# A nanobody at the helix and loop of a MATH domain

A phenylalanine stands on a loop of the target, followed by a glycine and a run of lysines, with a short helix alongside. This site belongs to the MATH domain of DDB_G0272348, a TNF receptor-associated factor family protein from Dictyostelium discoideum, and the binder is a nanobody. No experiment lies behind what follows: structures and binding outcomes alike are predictions.

Target sequence: VYKNKWVISNYSEQEQQGISKDYIKSPLFKIGNSTFFLKWFPFGKKKLNYCSIFLYKTQDDKSIIVNYYIHLVNNQISDEVYEKRGCQKYDSENGSAGYGSSQFIKRADLLNDANGFLINDSITIEIEI

Starting nanobody: QVQLVESGGALVQPGGSLRLSCAASGFTISGALLRWYRQAPGKEREWVAGMRAVGGLTSYEDSVKGRFTISRDDARNTVYLQMNSLKPEDTAVYYCNVRDDTEYWGQGTQVTVSS

In silico complex, binder last:
Amino acid sequence: VYKNKWVISNYSEQEQQGISKDYIKSPLFKIGNSTFFLKWFPFGKKKLNYCSIFLYKTQDDKSIIVNYYIHLVNNQISDEVYEKRGCQKYDSENGSAGYGSSQFIKRADLLNDANGFLINDSITIEIEI
Amino acid sequence: QVQLVESGGALVQPGGSLRLSCAASGFTISGALLRWYRQAPGKEREWVAGMRAVGGLTSYEDSVKGRFTISRDDARNTVYLQMNSLKPEDTAVYYCNVRDDTEYWGQGTQVTVSS
Repeated sequence: VYKNKWVISNYSEQEQQGISKDYIKSPLFKIGNSTFFLKWFPFGKKKLNYCSIFLYKTQDDKSIIVNYYIHLVNNQISDEVYEKRGCQKYDSENGSAGYGSSQFIKRADLLNDANGFLINDSITIEIEI
Repeated sequence: QVQLVESGGALVQPGGSLRLSCAASGFTISGALLRWYRQAPGKEREWVAGMRAVGGLTSYEDSVKGRFTISRDDARNTVYLQMNSLKPEDTAVYYCNVRDDTEYWGQGTQVTVSS
């Protein structure tokens, strides 16, 4: 099991990338010989009132089947859980395709201070594979 | 059918101003991402300015910041780009781009900055 944590700091400034190119890209991370990254869509990939999260593999000549678990870290007491599990094949032909959740969290819920996701202008996304 | 029609492109002297318009039909811009791109001859299309209609969040490419202003008129279902202090390097075809659940492009309007 691989675990990685992605902190998006200066969120109010960084979300502007969602206006220009729709998403913020995570640092690359390796699982075996394959390299992956996440895309966070502050205004959603499909529905603009949601935020989206997708897992991508960099293009290479390798295939891998990935069981992933993505969740948004809550830093306060809350019953709300925002997560996505999937099992997907990533291959060289689909290396540019992402898998995840187009309706991961409503943007209003992410930005609501009472919910505990946006702390000190930062959000944290964890992924387990 | 959804349509975006740009207008207002013209030949203008350096230092001049232009206001581009992008009229949308077939959907409402009030909840969309509103963007302008441009493409100079021999170059790749580049993002210029954008705004999220809800909340008024705006962003600009560094080279146009302070000179260009994106705005909208929801009653006319129209997006604008006010371009001031124009320079020869602003010469390009300007494209309107609007995204709701689907992304739409206009056909472009030519802006030429030359003496």

Numbering runs sequentially along each chain, without an antibody numbering scheme. The phenylalanine is the target's F43, and the nanobody's L33, R52 and L57 all lie against it. Each mutant is built on and compared with the reference, the best design up to that point.

## The helix and the neighbouring loop

Checked in silico, L57→Y looks like a downgrade in binding. In the nanobody's CDR2, L57 rests against the target's E15, I19 and F43, spanning helix and loop. Tyrosine keeps I19 and both packs against and hydrogen-bonds to Q16, but leaves E15 and F43. The new polar contact apparently does not repay the lost packing.

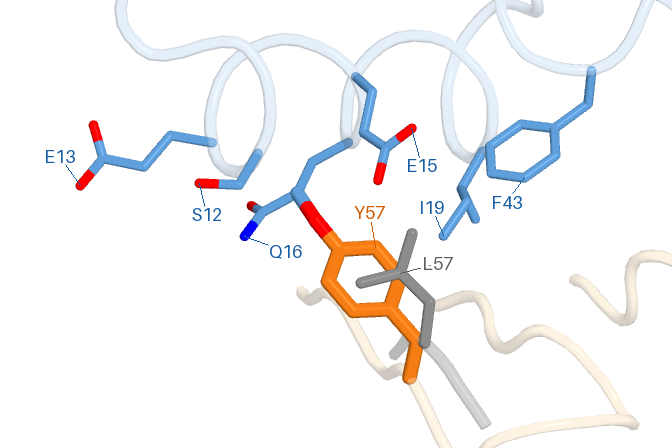
L57→Y near the target's E15, Q16, I19 and F43, with the old side chain gray, the new one orange and target residues blue. In every panel, a dashed line is a polar contact in that particular model; the discussion ignores those that don't recur across predictions.

The D101→T mutant is predicted to bind far less well than the reference. D101, in CDR3, forms a salt bridge with the target's K47. With threonine, the model finds no reliable placement for the nanobody, which suggests that negative charge matters beside these lysines.

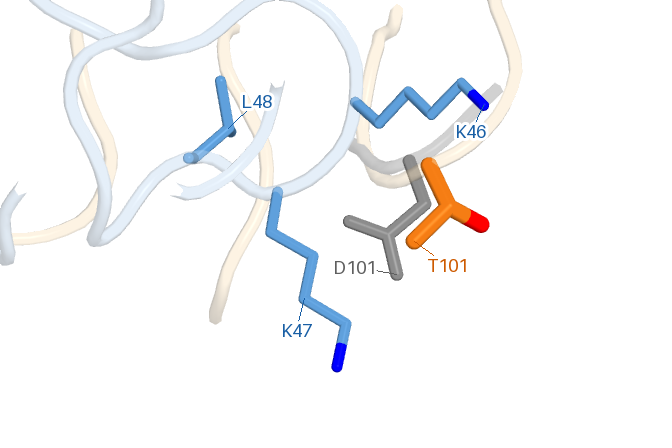
D101→T beside the target's K46, K47 and L48.

In this model, L57→A appears to leave the nanobody worse at binding, and its position on the target becomes uncertain. A methyl group probably cannot fill the space leucine occupies among the target's E15, I19 and F43.

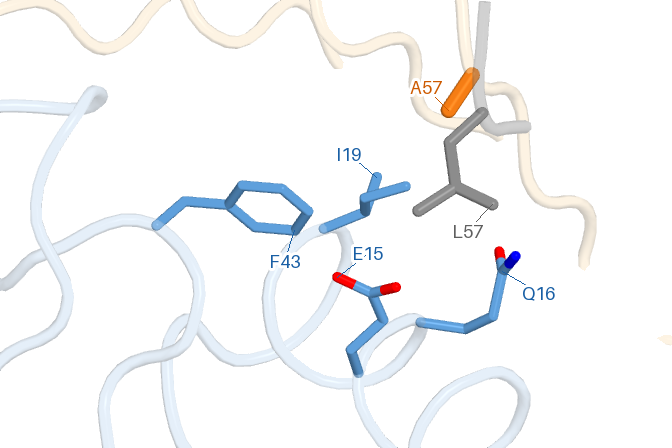
L57→A with the target's E15, Q16, I19 and F43.

The expected effect of L33→V on affinity is strongly detrimental. L33, in CDR1, lies against the target's F43 and L48, and the mutant has no dependable bound structure. Valine is also hydrophobic, but it is shorter and branches next to the backbone, so it may fail to reach them.

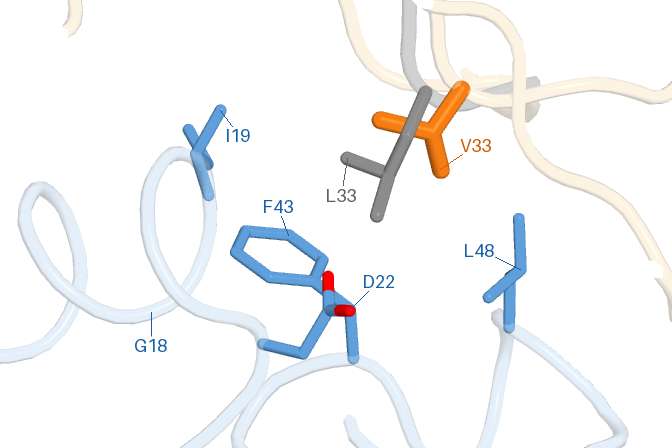
L33→V with the target's I19, F43 and L48.

Tested computationally, L57→K looks like a severe setback for binding. No convincing complex emerges. Lysine has ample length, but it would bring a charge to the spot where leucine covers the target's I19 and F43, and shielding a charge from water is costly.

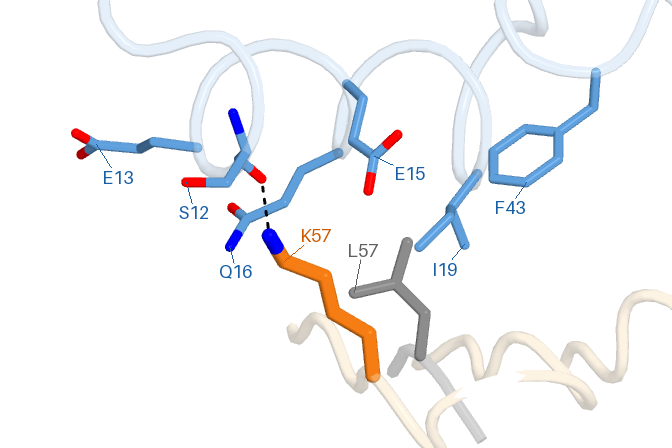
L57→K near the target's E15, I19 and F43.

## Polar contacts around the hydrophobic patch

Predicted binding of the R99→Q mutant falls far below that of the reference. R99, in CDR3, forms a salt bridge with the target's D22 and hydrogen-bonds to the backbone of F43 and G44. With glutamine, no binding mode is well supported. The shorter, neutral amide probably cannot serve both the acid and the backbone as arginine does.

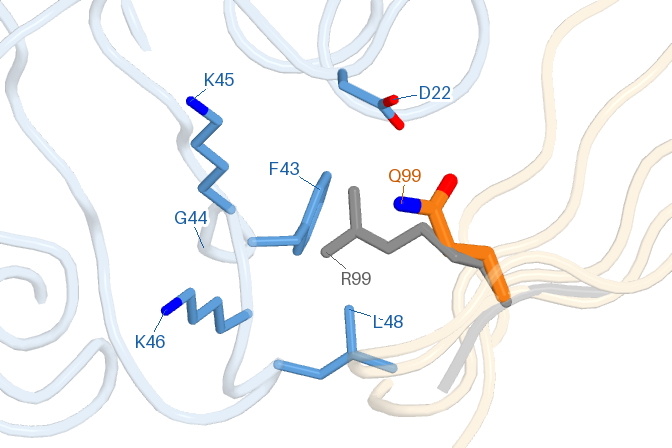
R99→Q, laid onto the earlier design's pose, with the target's D22, F43 and G44.

Together, R52→K and L57→K appear to leave the modelled nanobody much worse at binding, with no settled position on the target. R52, in CDR2, ordinarily lies on the target's F43 and hydrogen-bonds to the L48 backbone, despite the like charge of R107 nearby. Since L57→K alone is already very damaging, this pair reveals little about lysine at 52.

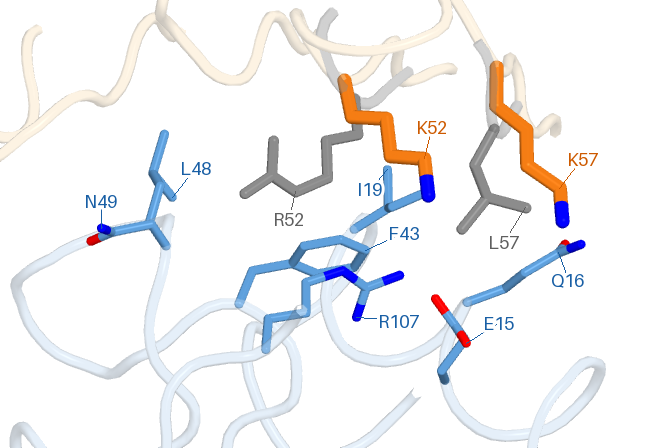
R52→K and L57→K among the target's I19, F43, L48 and R107.

For D101→E, the computed effect on affinity is beneficial. Aspartate's salt bridge with the target's K47 gives way to glutamate packing against K46. The extra methylene may let the side chain lie along that lysine while keeping an acid near the positive loop, though the contacts alone do not establish why this is preferred. The mutant becomes the reference.

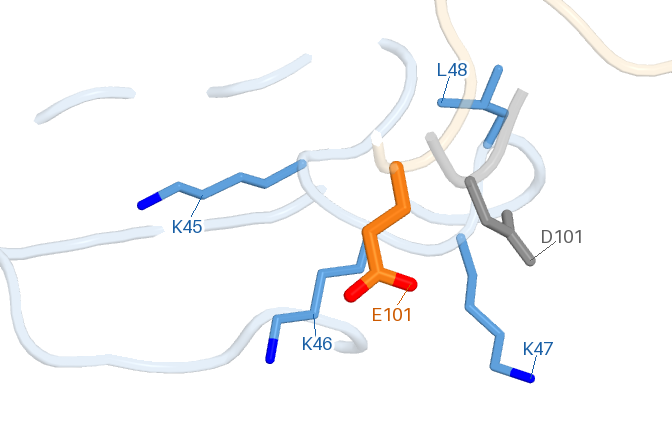
D101→E beside the target's K45, K46 and K47.

Checked in silico, D100→N looks like a step down in binding. D100, in CDR3, only grazes the target's K45, K46 and L48, and asparagine grazes K46 and L48. Elsewhere, the nanobody's L33 regains packing on L48, absent in the current reference, while E101 loses its contact with K46. Even a peripheral acid may help by attracting the lysines or positioning its neighbour.

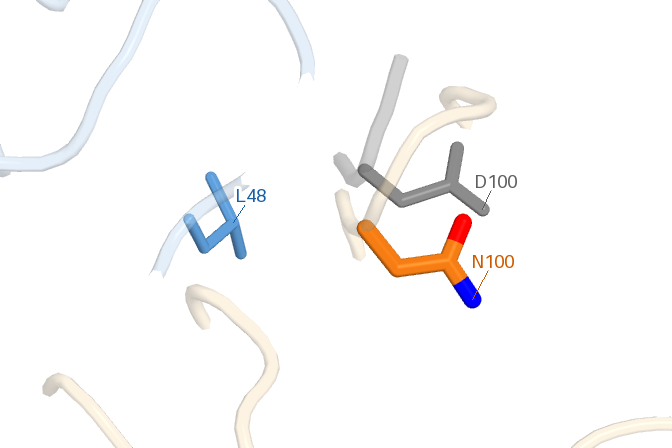
D100→N near the target's L48.

The mutant combining R35→K and S59→N is predicted to underperform the reference by a wide margin. In the reference, R35 of CDR1 pairs with the target's D22 and hydrogen-bonds to the I19 backbone, while S59 of CDR2 hydrogen-bonds to Q16 and packs against Q16 and I19. The mutant cannot be placed with confidence. Lysine may be unable to copy arginine's bonding geometry, but the substitutions cannot be judged separately.

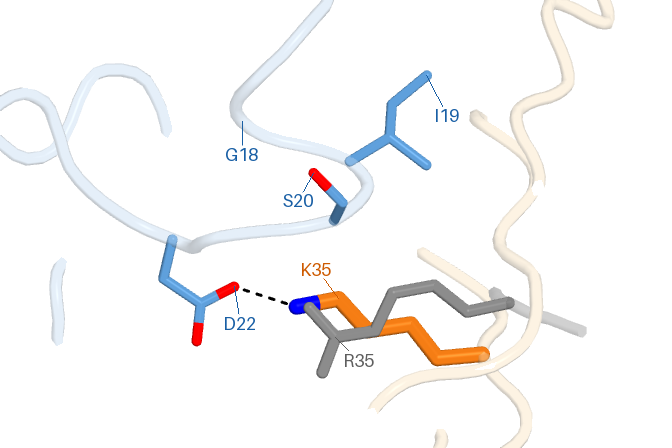
R35→K with the target's I19, S20 and D22.

## CDR2 against I19 and F43

In this model, L57→I with T58→I appears to leave the nanobody better at binding. I57 keeps the target's I19 and F43 but gives up E15, and CDR2 position 58 only brushes I19 before and after. The nanobody's L33 also recovers its packing on L48. Isoleucine may fit the hydrophobic patch more closely, or these branched residues may steady the loop, but neither can take the credit alone. Both are carried into the new reference.

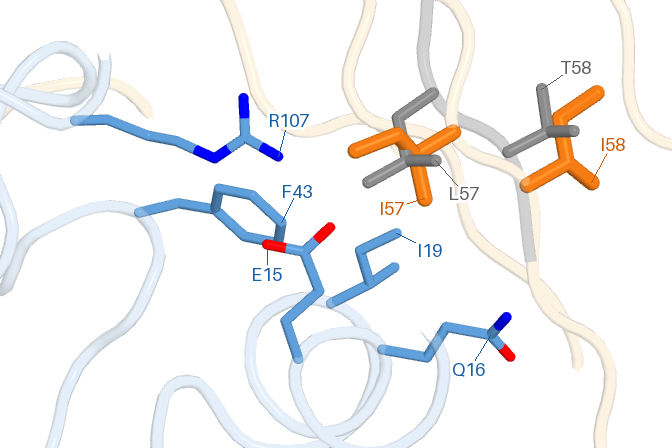
L57→I and T58→I near the target's E15, I19 and F43.

Little or no effect on affinity is expected from L33→M with R52→L. Methionine retains the target's F43 and L48 and extends to I19. L52 stays on F43, giving up the hydrogen bond to the L48 backbone but also removing the like charge near R107. Gains and losses may cancel, and the reference stays.

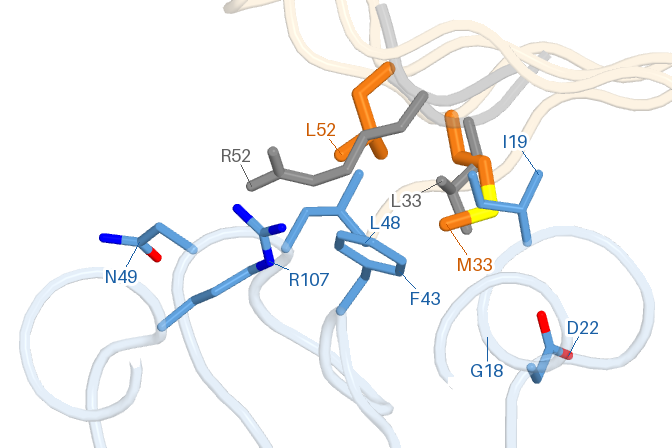
L33→M and R52→L among the target's I19, F43, L48 and R107.

Modelled on its own, R52→L looks like an even trade for binding. Leucine packs against the target's F43 and L48, replacing arginine's backbone hydrogen bond with nonpolar contact. The nanobody's L33 shifts from L48 to I19, which its framework residue W47 now touches too. Position 52 thus seems to accept either way of covering F43, and the reference keeps arginine.

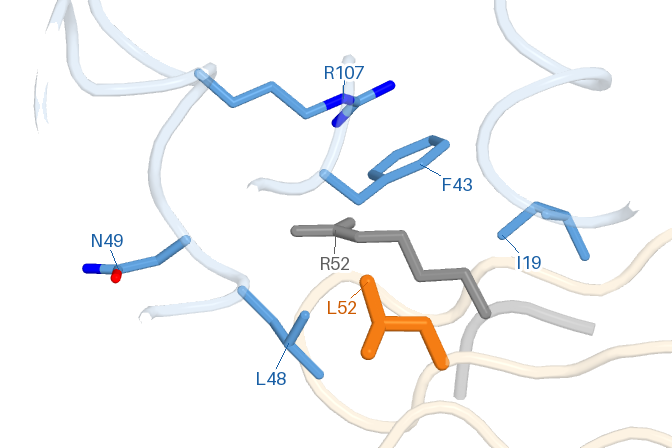
R52→L with the target's F43, L48 and R107.

The mutant carrying I57→E and S59→R trails the reference in predicted binding. E57 forms a salt bridge with the target's R107 but abandons I19 and F43. R59 packs against Q16 and I19 without serine's hydrogen bond to Q16, and the nanobody's L33 moves from L48 to I19. The salt bridge apparently cannot offset these losses, although either substitution could be responsible.

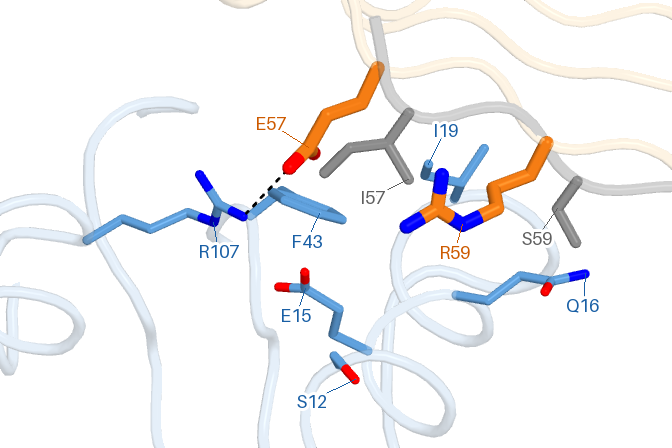
I57→E and S59→R near the target's Q16, I19, F43 and R107.

## CDR1 against F43 and L48

L33→N together with E101→D appears, in this model, to leave the nanobody far worse at binding, without a credible bound arrangement. Asparagine would put a polar amide against the target's F43 and L48, while aspartate undoes the substitution that brought contact with K46. The starting design holds a pose with D101, so N33 is the likelier disruption, but it is not tested alone.

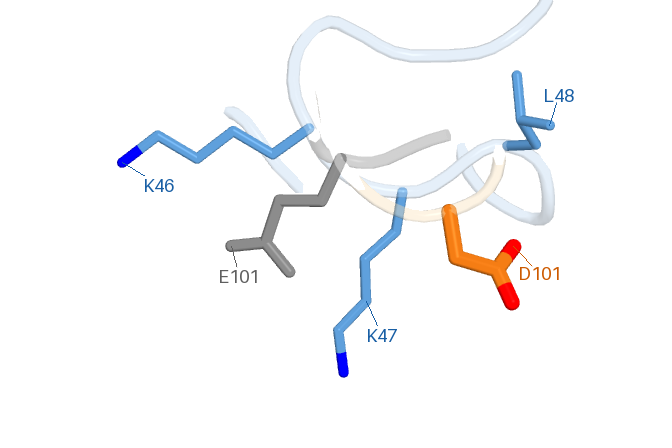
E101→D beside the target's K46, K47 and L48.

The computed effect of L33→M alone on affinity is detrimental. Methionine touches the target's I19 and F43 but loses L48. The nanobody's S59 gains packing on I19, and its E103 no longer sits near the like-charged D22, yet these changes do not compensate. Alongside R52→L, methionine keeps L48 at no apparent cost, so its fit probably depends on its neighbour.

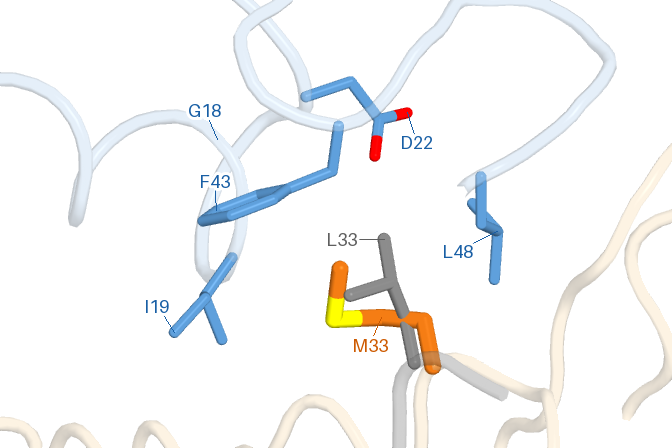
L33→M with the target's I19, F43 and L48.

Checked in silico, L33→V with M51→I looks like a major loss of binding, and no trustworthy pose results. In the reference, L33 covers the target's F43 and L48, whereas M51 of CDR2 scarcely meets I19. The outcome echoes L33→V alone: isoleucine at 51 provides no rescue, and its own effect is unknown.

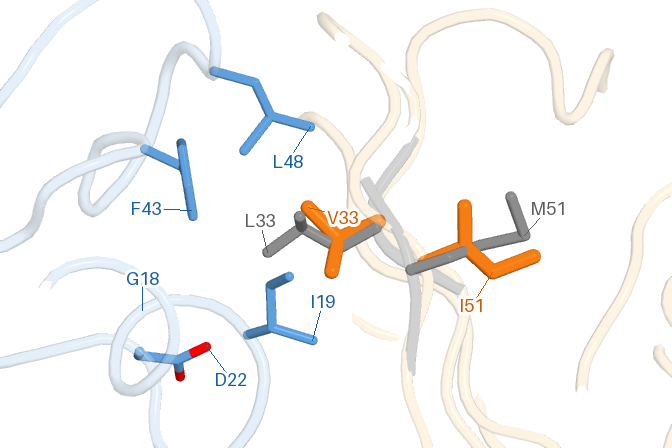
L33→V and M51→I, laid onto the earlier design's pose, near the target's I19, F43 and L48.

The L33→R mutant is expected to fall well short of the reference in binding, and its placement is unresolved. Arginine would put a long, charged side chain where leucine meets the target's F43 and L48. Even with the acidic D22 in the vicinity, this spot seems to call for a nonpolar residue.

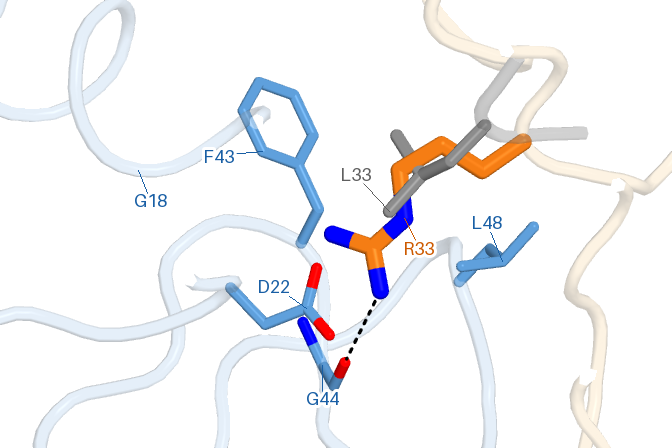
L33→R with the target's D22, F43 and L48.

## The interface as a whole

The best design carries L57→I, T58→I and D101→E. It is predicted to bind far better than the starting nanobody, with moderate confidence in the modelled interface.

Final nanobody: QVQLVESGGALVQPGGSLRLSCAASGFTISGALLRWYRQAPGKEREWVAGMRAVGGIISYEDSVKGRFTISRDDARNTVYLQMNSLKPEDTAVYYCNVRDETEYWGQGTQVTVSS

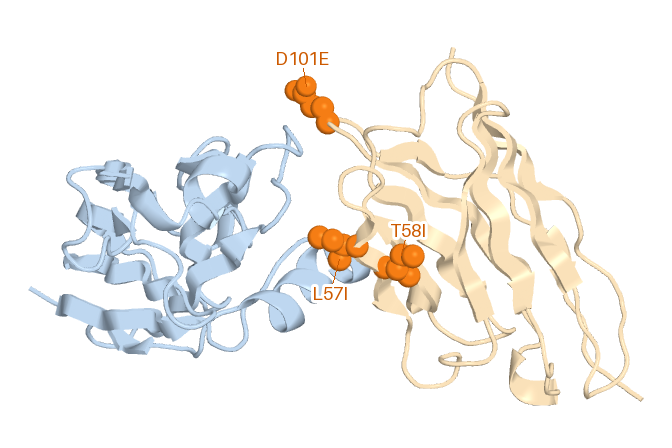
The final complex, with the target pale blue, the nanobody pale orange and side chains that differ from the start as orange spheres.

The predictions favor medium-sized aliphatic side chains over the target's I19, F43 and L48. Leucine is preferred at nanobody position 33, and leucine or isoleucine at 57, with the best result from I57 paired with I58. Position 52 covers F43 about equally well with arginine or leucine.

Around this patch, the predictions favor keeping the nanobody's R99 against the target's D22 and loop backbone, and acids facing the lysines: aspartate at 100 and preferably glutamate at 101. The nanobody's R35, which also pairs with D22, and S59, which hydrogen-bonds to Q16, are worth retaining, though neither is changed alone.

The changes to avoid, by these predictions, are shortening or charging the side chains at 33 and 57, placing tyrosine at 57, and removing the charges at 99, 100 and 101. A new hydrogen bond or salt bridge appears to be a poor exchange for packing on F43.